Fitting a nanobody to an anti-sigma factor antagonist

A tyrosine on a loop marks this binding site, beside helices that offer a largely hydrophobic surface. The target is an anti-sigma factor antagonist from Eubacteriales, and the binder is a nanobody. Every structure here, and every gain, loss or standstill in binding, is computed rather than measured.

Target sequence: MKIEVKEVDSVKVIKLTGQVRISTQNEFKDLLDNVAKENEGKPVVISMDGVAYMNSAGLGIIIDTYKKFKEKKGRMILCNLTPDITKLFEVTRLDRFIEIYDTENEALASLN

Starting nanobody: QVQLQESGGGLVQPGSSLRLSCAASGFDFSISGMHWVRQAPGKGPEWVSSIDWLGRETNYATSVKGRFSISRDNPSKTLYLQMNSLRPEDSAVYYCAADVIDIDLLTYRPFAYRGQGTQVTVSS

Predicted starting complex, target first:
């Protein structure tokens, strides 16, 4: 898993690249745990255009991270999901709870 | 009601093959990660293999890699384990297990359900 961090108008934008598999899911968990810890009470935009695959443990990690943001009154906002990841969120109905936008610009615009 | 029913076990000679099946019901099989776990008498459970919800990622314990093959058929809600070149140390009760995402509780539970198991005995 690779991570790139930038800041746009004081909002952290995190770009994830790689696949969430058994071999990488612990690294993925550590990455998202750190993001939540470093951004308590703040919004974060997570771009997932580099994430082509995610196993069910990866969804569990996303759920746990969402809860950490919600508990601390922050916002976890996802964008640029691939078609396969979009379908996974739709069939699990996680798109009902997690903020998802097509593009990074739309995700950033939601903060205004 | 969630049910996982394993079948296909038996008594075979070393070097033989067996194909285990696991029939699933009562949950959304098509979005669940699935696993095989085995337990020999007097030992703790041992993870054998896993397969992702689309069947695109498969993983194996070192002890079975190259001999066992996990697969799934989502339309029929069935998980399989093809076991080739069986050895006496493969003798165990084999269980299928399922991960679950519970949207009402917003929880992910790995290995949330397990079947009753099927006995595999490899003996000369």
């Amino acid at each position: 898993m690779k991570i790139e961090v930038k800041e746009v108008d004081s909002v952290k934008v995190i770009k994830l690249t790689g696949q969430v598999r058994i071999s990488t899911q612990n690294e993925f968990k550590d990455l998202l745990d750190n993001v939540a810890k470093e951004n308590e009470g703040k919004p974060v935009v997570i771009s997932m255009d580099g994430v082509a695959y995610m196993n069910s443990a990866g969804l569990g990690i996303i759920i746990d991270t969402y809860k950490k943001f919600k508990e601390k009154k922050g916002r976890m906002i996802l964008c640029n999901l691939t078609p396969d990841i979009t379908k996974l969120f739709e069939v699990t109905r996680l798109d009902r709870f997690i903020e998802i936008y097509d593009t990074e610009n739309e995700a950033l615009a939601s903060l205004n | 009601q969630v049910q996982l029913q394993e079948s296909g076990g038996g008594l075979v000679q070393p070097g033989s093959s067996l194909r285990l099946s696991c029939a699933a019901s009562g949950f959304d099989f098509s979005i669940s990660g699935m696993h095989w776990v085995r337990q020999a008498p007097g030992k703790g459970p041992e993870w054998v293999s896993s397969i992702d919800w689309l069947g695109r990622e498969t993983n194996y314990a070192t002890s079975v890699k190259g001999r066992f093959s996990i697969s799934r058929d989502n339309p029929s809600k069935t998980l399989y384990l093809q076991m080739n070149s069986l050895r006496p140390e493969d003798s165990a009760v084999y269980y299928c297990a399922a991960d679950v995402i519970d949207i009402d509780l917003l929880t992910y539970r790995p290995f949330a359900y397990r079947g009753q198991g099927t006995q595999v005995t490899v003996s000369s």

Residues are numbered sequentially along each chain, not by an antibody scheme. Among the nanobody's binding loops, CDR1 meets target Val91 and Thr92, CDR2 gathers around that tyrosine, target Tyr53, and CDR3 lies along the helices. Each round makes replacements in the best design so far, called the reference, which at first is the starting nanobody.

What does D52L do in CDR2, where binder Asp52 rests against target Tyr53 and hydrogen bonds to it? The variant is expected to be a much weaker binder and is set aside. It has no reliable placement on the target. Leucine is close to aspartate in size but its side chain cannot hydrogen bond, so the lost polar contact is the likely cause.

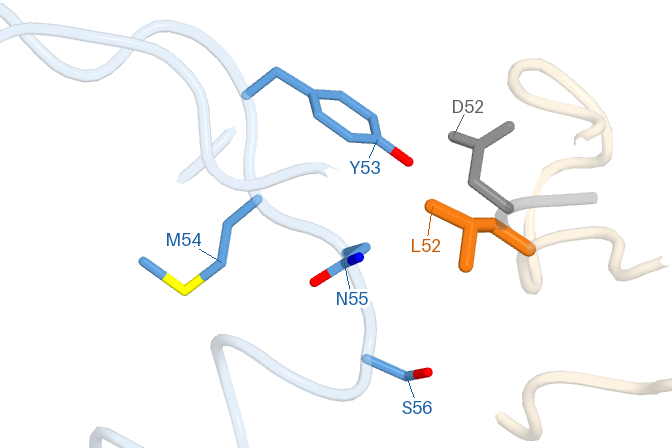
D52L is shown near target Tyr53, Met54, Asn55 and Ser56, with the old side chain gray, the new one orange and target residues blue. The close-ups each come from a single predicted structure, whose polar contacts are dashed; the text counts only contacts that most of the models share.

How does T107S fare in CDR3, where binder Thr107 only grazes target Lys67? Predicted binding is about the same, and the reference stays. Ser107 brushes target Ile63, and such marginal contact suggests that threonine's extra methyl group contributes little.

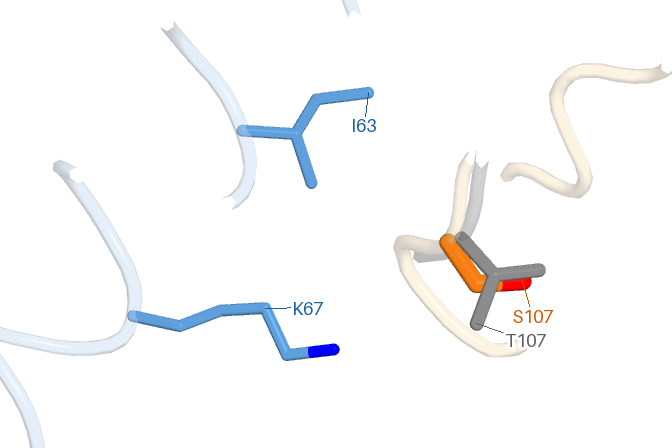
T107S is shown beside target Ile63 and Lys67.

What follows from pairing W53V with L106G? In CDR2, binder Trp53 hydrogen bonds to the backbone of target Met54 and leans on Leu88. In CDR3, binder Leu106 nestles among target Ile63, Tyr66, Lys67 and Phe97, with a backbone hydrogen bond to Lys67. A far weaker binder is expected, and neither replacement is kept. No dependable complex emerges. Both changes strip away hydrophobic bulk, and valine also lacks tryptophan's hydrogen bond donor, so either could be responsible.

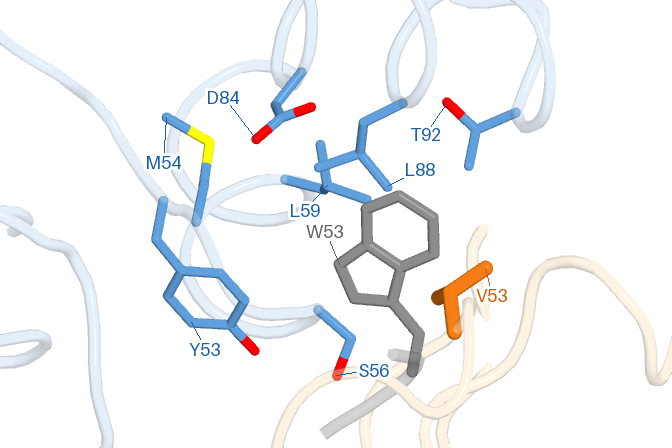
W53V is shown with target residues including Tyr53, Met54 and Leu88.

What if E57Q comes with L105Y? Binder Glu57 in CDR2 lies against target Arg21 and hydrogen bonds to the backbone of Ile22, while binder Leu105 in CDR3 just reaches target Lys67. This design is expected to be a weaker binder and is dropped. Its position on the target is uncertain. Losing a negative charge beside an arginine may hurt, though the bulkier tyrosine could also be at fault.

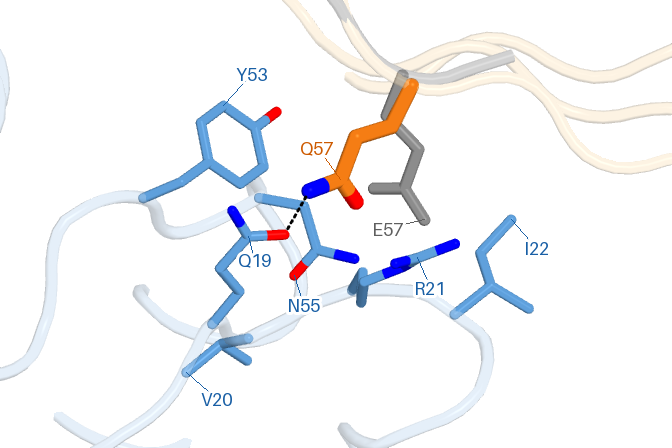
E57Q is shown with target residues including Arg21, Ile22 and Asn55.

How do I101L and Y108L affect CDR3, where binder Ile101 contacts target Leu59 and binder Tyr108 covers target Ser56, Ala57 and Gly60? The expected result is a weaker binder, so the reference holds. Leu101 meets target Thr92 instead, and Leu108 keeps target Ser56 and Gly60 but loses Ala57. A flat ring may cover these small helix residues better than a branched chain, but the shift at position 101 could matter too.

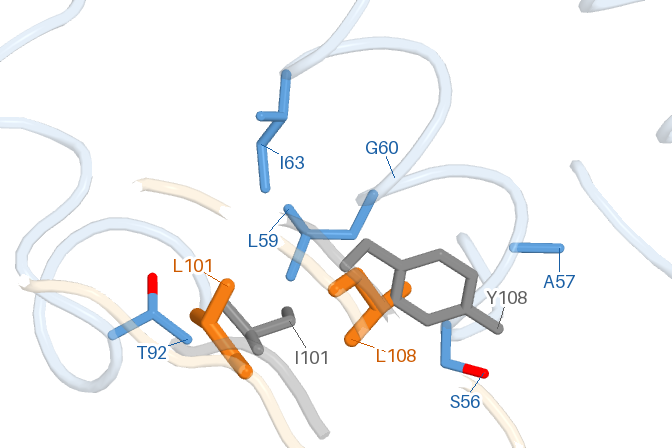
Y108L and I101L are shown with target residues including Ser56, Ala57, Leu59, Gly60 and Thr92.

What about L106W with Y108F, changing the binder leucine between target Ile63 and Phe97 and the binder tyrosine over target Gly60? The pair is expected to make a much weaker binder and is discarded. No trustworthy bound arrangement is found. Tryptophan may be too large for the leucine's niche, although the loss of tyrosine's hydroxyl cannot be ruled out.

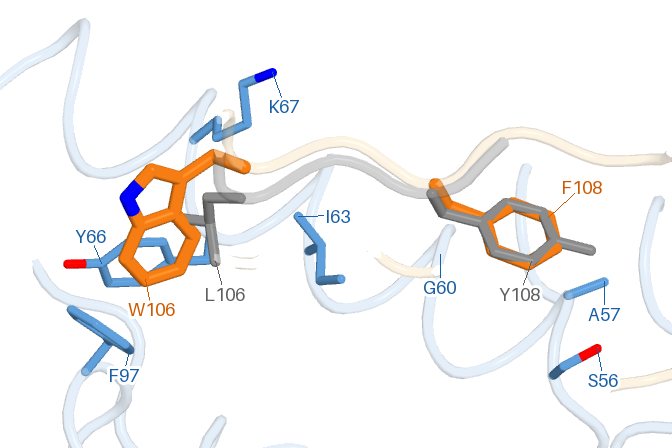
L106W and Y108F are shown with target residues including Gly60, Ile63, Tyr66 and Phe97.

What does Y108P do by itself, replacing the binder ring that lies across target Ser56, Ala57 and Gly60? A far weaker binder is predicted, and Tyr108 stays. The variant cannot be placed with confidence. Proline removes the broad aromatic face and constrains the backbone, so it probably costs both packing and the shape of CDR3.

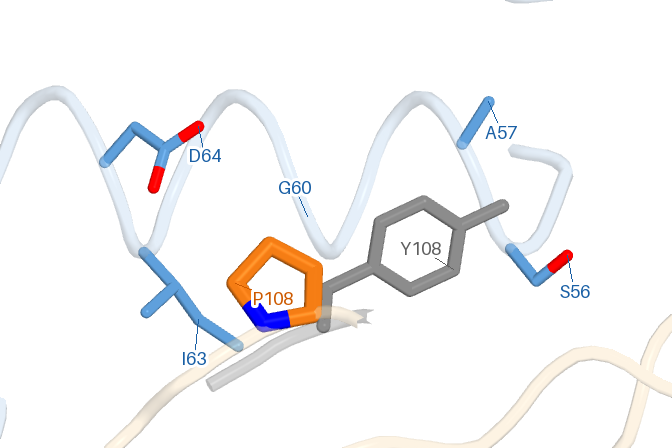
Y108P is shown near target Ser56, Ala57, Gly60, Ile63 and Asp64.

What comes of I31T with T107E? Binder Ile31 in CDR1 sits against target Val91 and Thr92, and binder Thr107 skims target Lys67. This design is expected to be a stronger binder, and it becomes the reference with both replacements. Thr31 keeps the same partners, while Glu107 lightly touches target Ile63 and Lys67. Threonine may suit a partly exposed spot, and glutamate may be drawn to the lysine's positive charge, but neither can be credited alone.

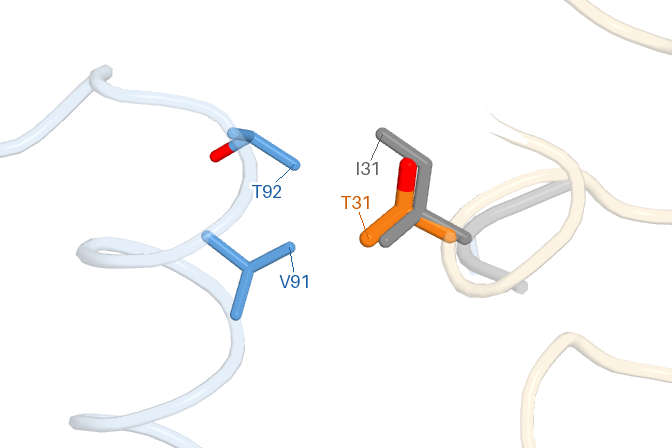
I31T is shown against target Val91 and Thr92.

How does the new reference respond to D28N and W53H? Binder Asp28 in CDR1 hardly reaches target Val91, whereas binder Trp53 engages target Leu88 and the Met54 backbone. The variant is expected to be a weaker binder and is not kept. Asn28 remains marginal, and His53 contacts target Tyr53 and Leu88 without bonding to Met54. Histidine's shorter reach is a plausible cause.

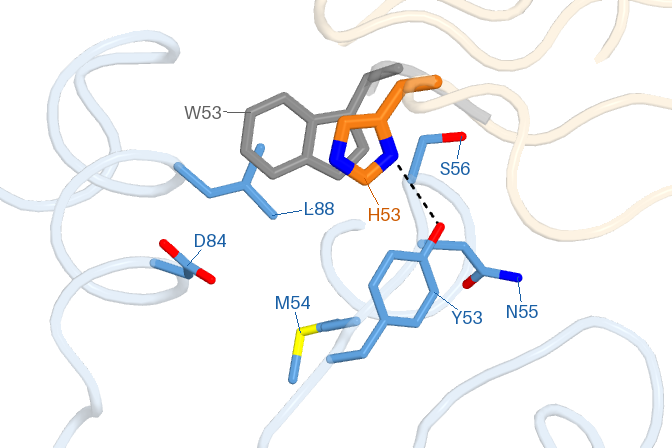
W53H is shown with target residues including Tyr53, Met54 and Leu88.

What happens with G33Y and Y108V, given that binder Gly33 in CDR1 scarcely meets target Ser56 and binder Tyr108 spans target Ser56, Ala57 and Gly60? A weaker binder is expected, leaving the reference in place. Tyr33 hydrogen bonds to the target Met54 backbone and presses on Met54, Asn55, Ser56 and Leu88, while Val108 touches target Ser56, Leu59 and Gly60. However, binder Trp53 loses its bond to Met54, and binder Thr31 and Leu106 lose target Thr92 and Ile63, respectively. The new tyrosine may displace established contacts, and valine may be a poor substitute for the ring.

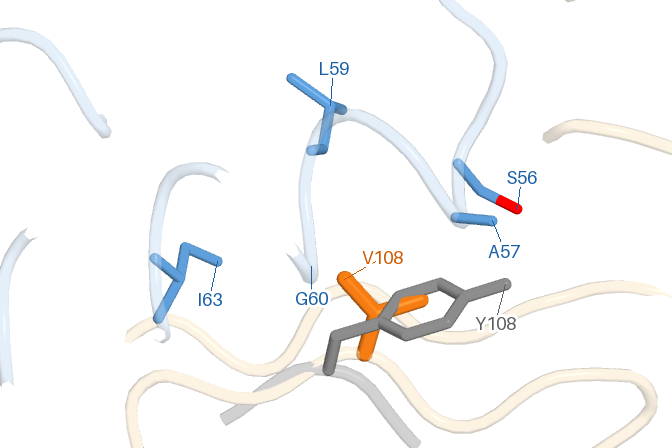
Y108V is shown near target Ser56, Ala57, Leu59, Gly60 and Ile63.

What does W53H do alone, removing the binder tryptophan that contacts target Met54 and Leu88? It is expected to give a weaker binder, so Trp53 is retained. His53 now stays close to target Tyr53 and hydrogen bonds to it, and binder Leu54 also settles against that tyrosine. These contacts apparently cannot make up for those with Met54 and Leu88, and the earlier loss with histidine need not involve D28N.

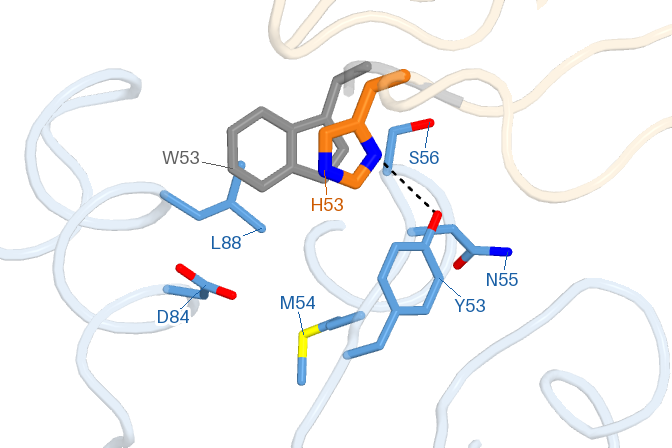
W53H is shown among target Tyr53, Met54, Asn55, Ser56, Asp84 and Leu88.

Where do R56L and D99S lead? Binder Arg56 in CDR2 lies on target Tyr53 and forms a salt bridge with Asp84, and binder Asp99 in CDR3 hydrogen bonds to target Ser56. Together they are expected to give a stronger binder, and both enter the reference. Binder Leu56 stays on target Tyr53, joined by binder Leu54, while Ser99 has no consistent partner. Burying charges costs favorable contact with water, so the lost polar links may have been worth less than hydrophobic cover for the tyrosine. Each replacement's share is unknown.

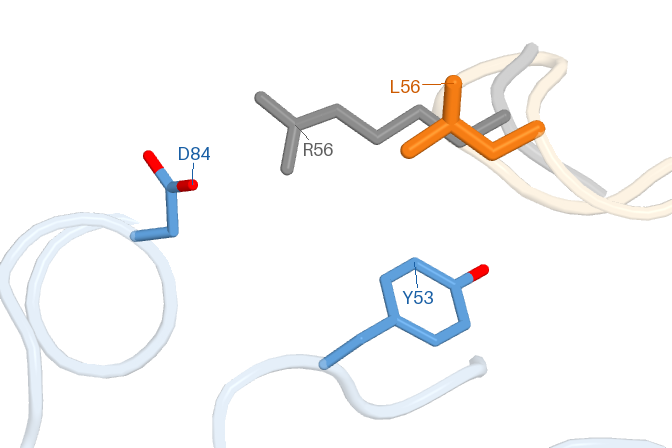
R56L is shown with target Tyr53 and Asp84.

What is the effect of I101V with Y108V, when binder Ile101 touches target Leu59 and Ile63 and binder Tyr108 rests on target Ser56, Ala57 and Gly60? The prediction is a much weaker binder, and the reference is unchanged. No convincing complex forms in the model. Shrinking both side chains probably leaves CDR3 with too little surface against the helix.

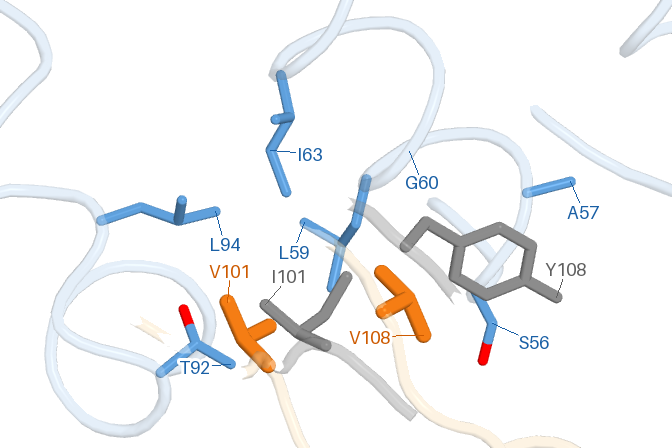
I101V and Y108V are shown with target residues including Ser56, Leu59, Gly60 and Ile63.

How do E57L and L106H fare together? Binder Glu57 now lies against target Arg21 and Ile22, hydrogen bonding to Asn55 and the Ile22 backbone, and binder Leu106 sits among target Ile63, Tyr66, Lys67 and Phe97. This variant is expected to be a far weaker binder and is rejected. Its binding geometry is unresolved. Leucine cannot make glutamate's hydrogen bonds, and histidine brings polarity to a hydrophobic patch, so either mismatch could explain the loss.

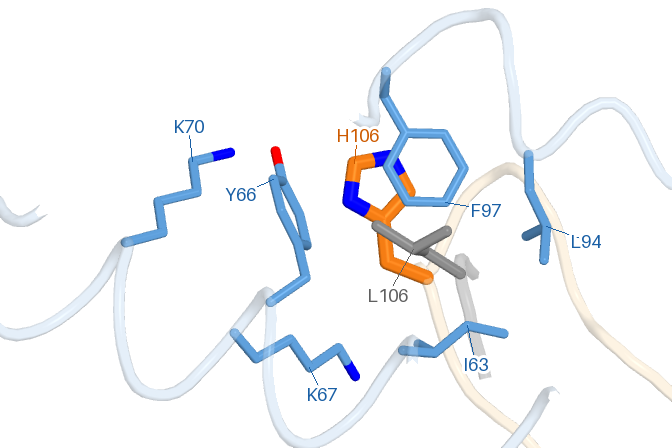
L106H is shown with target residues including Ile63, Tyr66, Lys67 and Phe97.

What results from L54W and I103E, where binder Leu54 in CDR2 touches target Tyr53 and binder Ile103 in CDR3 meets target Arg93, Leu94 and Phe97? A much weaker binder is expected, and neither change is carried forward. Trp54 finds no lasting contact, and Glu103 forms a salt bridge with target Arg93 but gives up Leu94 and Phe97. Binder Trp53 gains target Ser56 and Leu59 while losing its Met54 bond, and binder Ile101 picks up target Leu94. The salt bridge seems too little to offset lost hydrophobic packing and a disturbed CDR2.

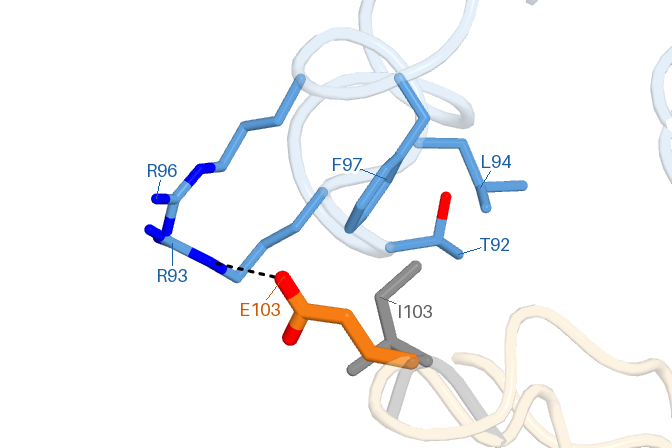
I103E is shown with target residues including Arg93, Leu94 and Phe97.

What does T58I do in CDR2, where binder Thr58 has no regular contact with the target? The design is expected to be a stronger binder and becomes the reference. Ile58 has no regular partner either, so the contacts do not explain the gain. An effect on the loop's shape is possible.

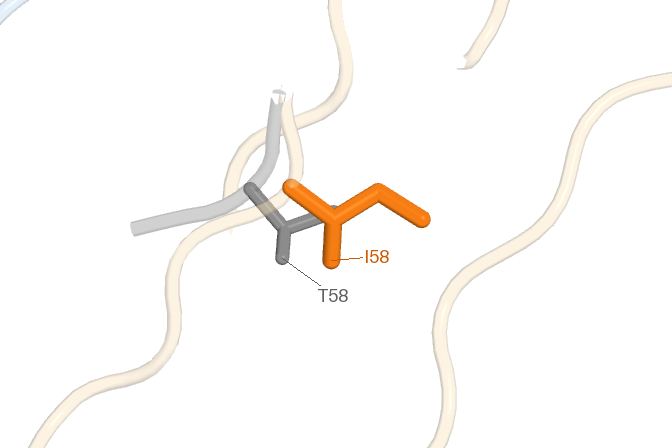
T58I is shown with no target residue close enough to be drawn.

The best design overall carries I31T, R56L, T58I, D99S and T107E. It is expected to be a far stronger binder than the starting nanobody, and its interface is modelled with confidence.

Final nanobody: QVQLQESGGGLVQPGSSLRLSCAASGFDFSTSGMHWVRQAPGKGPEWVSSIDWLGLEINYATSVKGRFSISRDNPSKTLYLQMNSLRPEDSAVYYCAASVIDIDLLEYRPFAYRGQGTQVTVSS

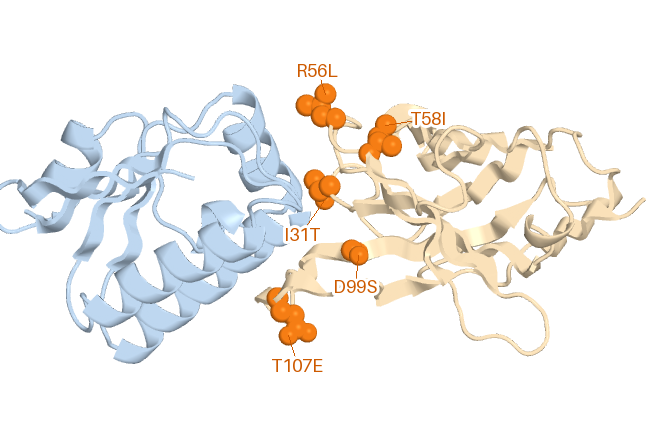
The whole final complex is shown with the target pale blue, the binder pale orange and side chains that differ from the start as orange spheres.

Against this target's helices, the predictions favor a hydrophobic CDR3 of closely matched shape. Binder Ile101 meets target Leu59 and Ile63, binder Ile103 meets target Arg93, Leu94 and Phe97, and binder Leu106 fits among target Ile63, Tyr66, Lys67 and Phe97. Binder Tyr108 lays its ring over the small target residues Ser56, Ala57 and Gly60. Every variant altering these binder positions is predicted to bind more weakly, though only Y108P is tested alone.

In CDR2, the predictions favor specific hydrogen bonds with hydrophobic cover: binder Asp52 to target Tyr53, binder Trp53 to the target Met54 backbone, and binder Glu57 to target Ile22 and Asn55, with binder Leu54 and Leu56 against the tyrosine. Binder Thr31 in CDR1 adds contact with target Leu88, Val91 and Thr92. The room for change appears to lie at binder positions 31, 56, 58, 99 and 107. The predictions argue against removing those CDR2 hydrogen bonds, resizing or adding polarity to the hydrophobic CDR3 side chains, and adding bulk that wins new contacts at the expense of established ones.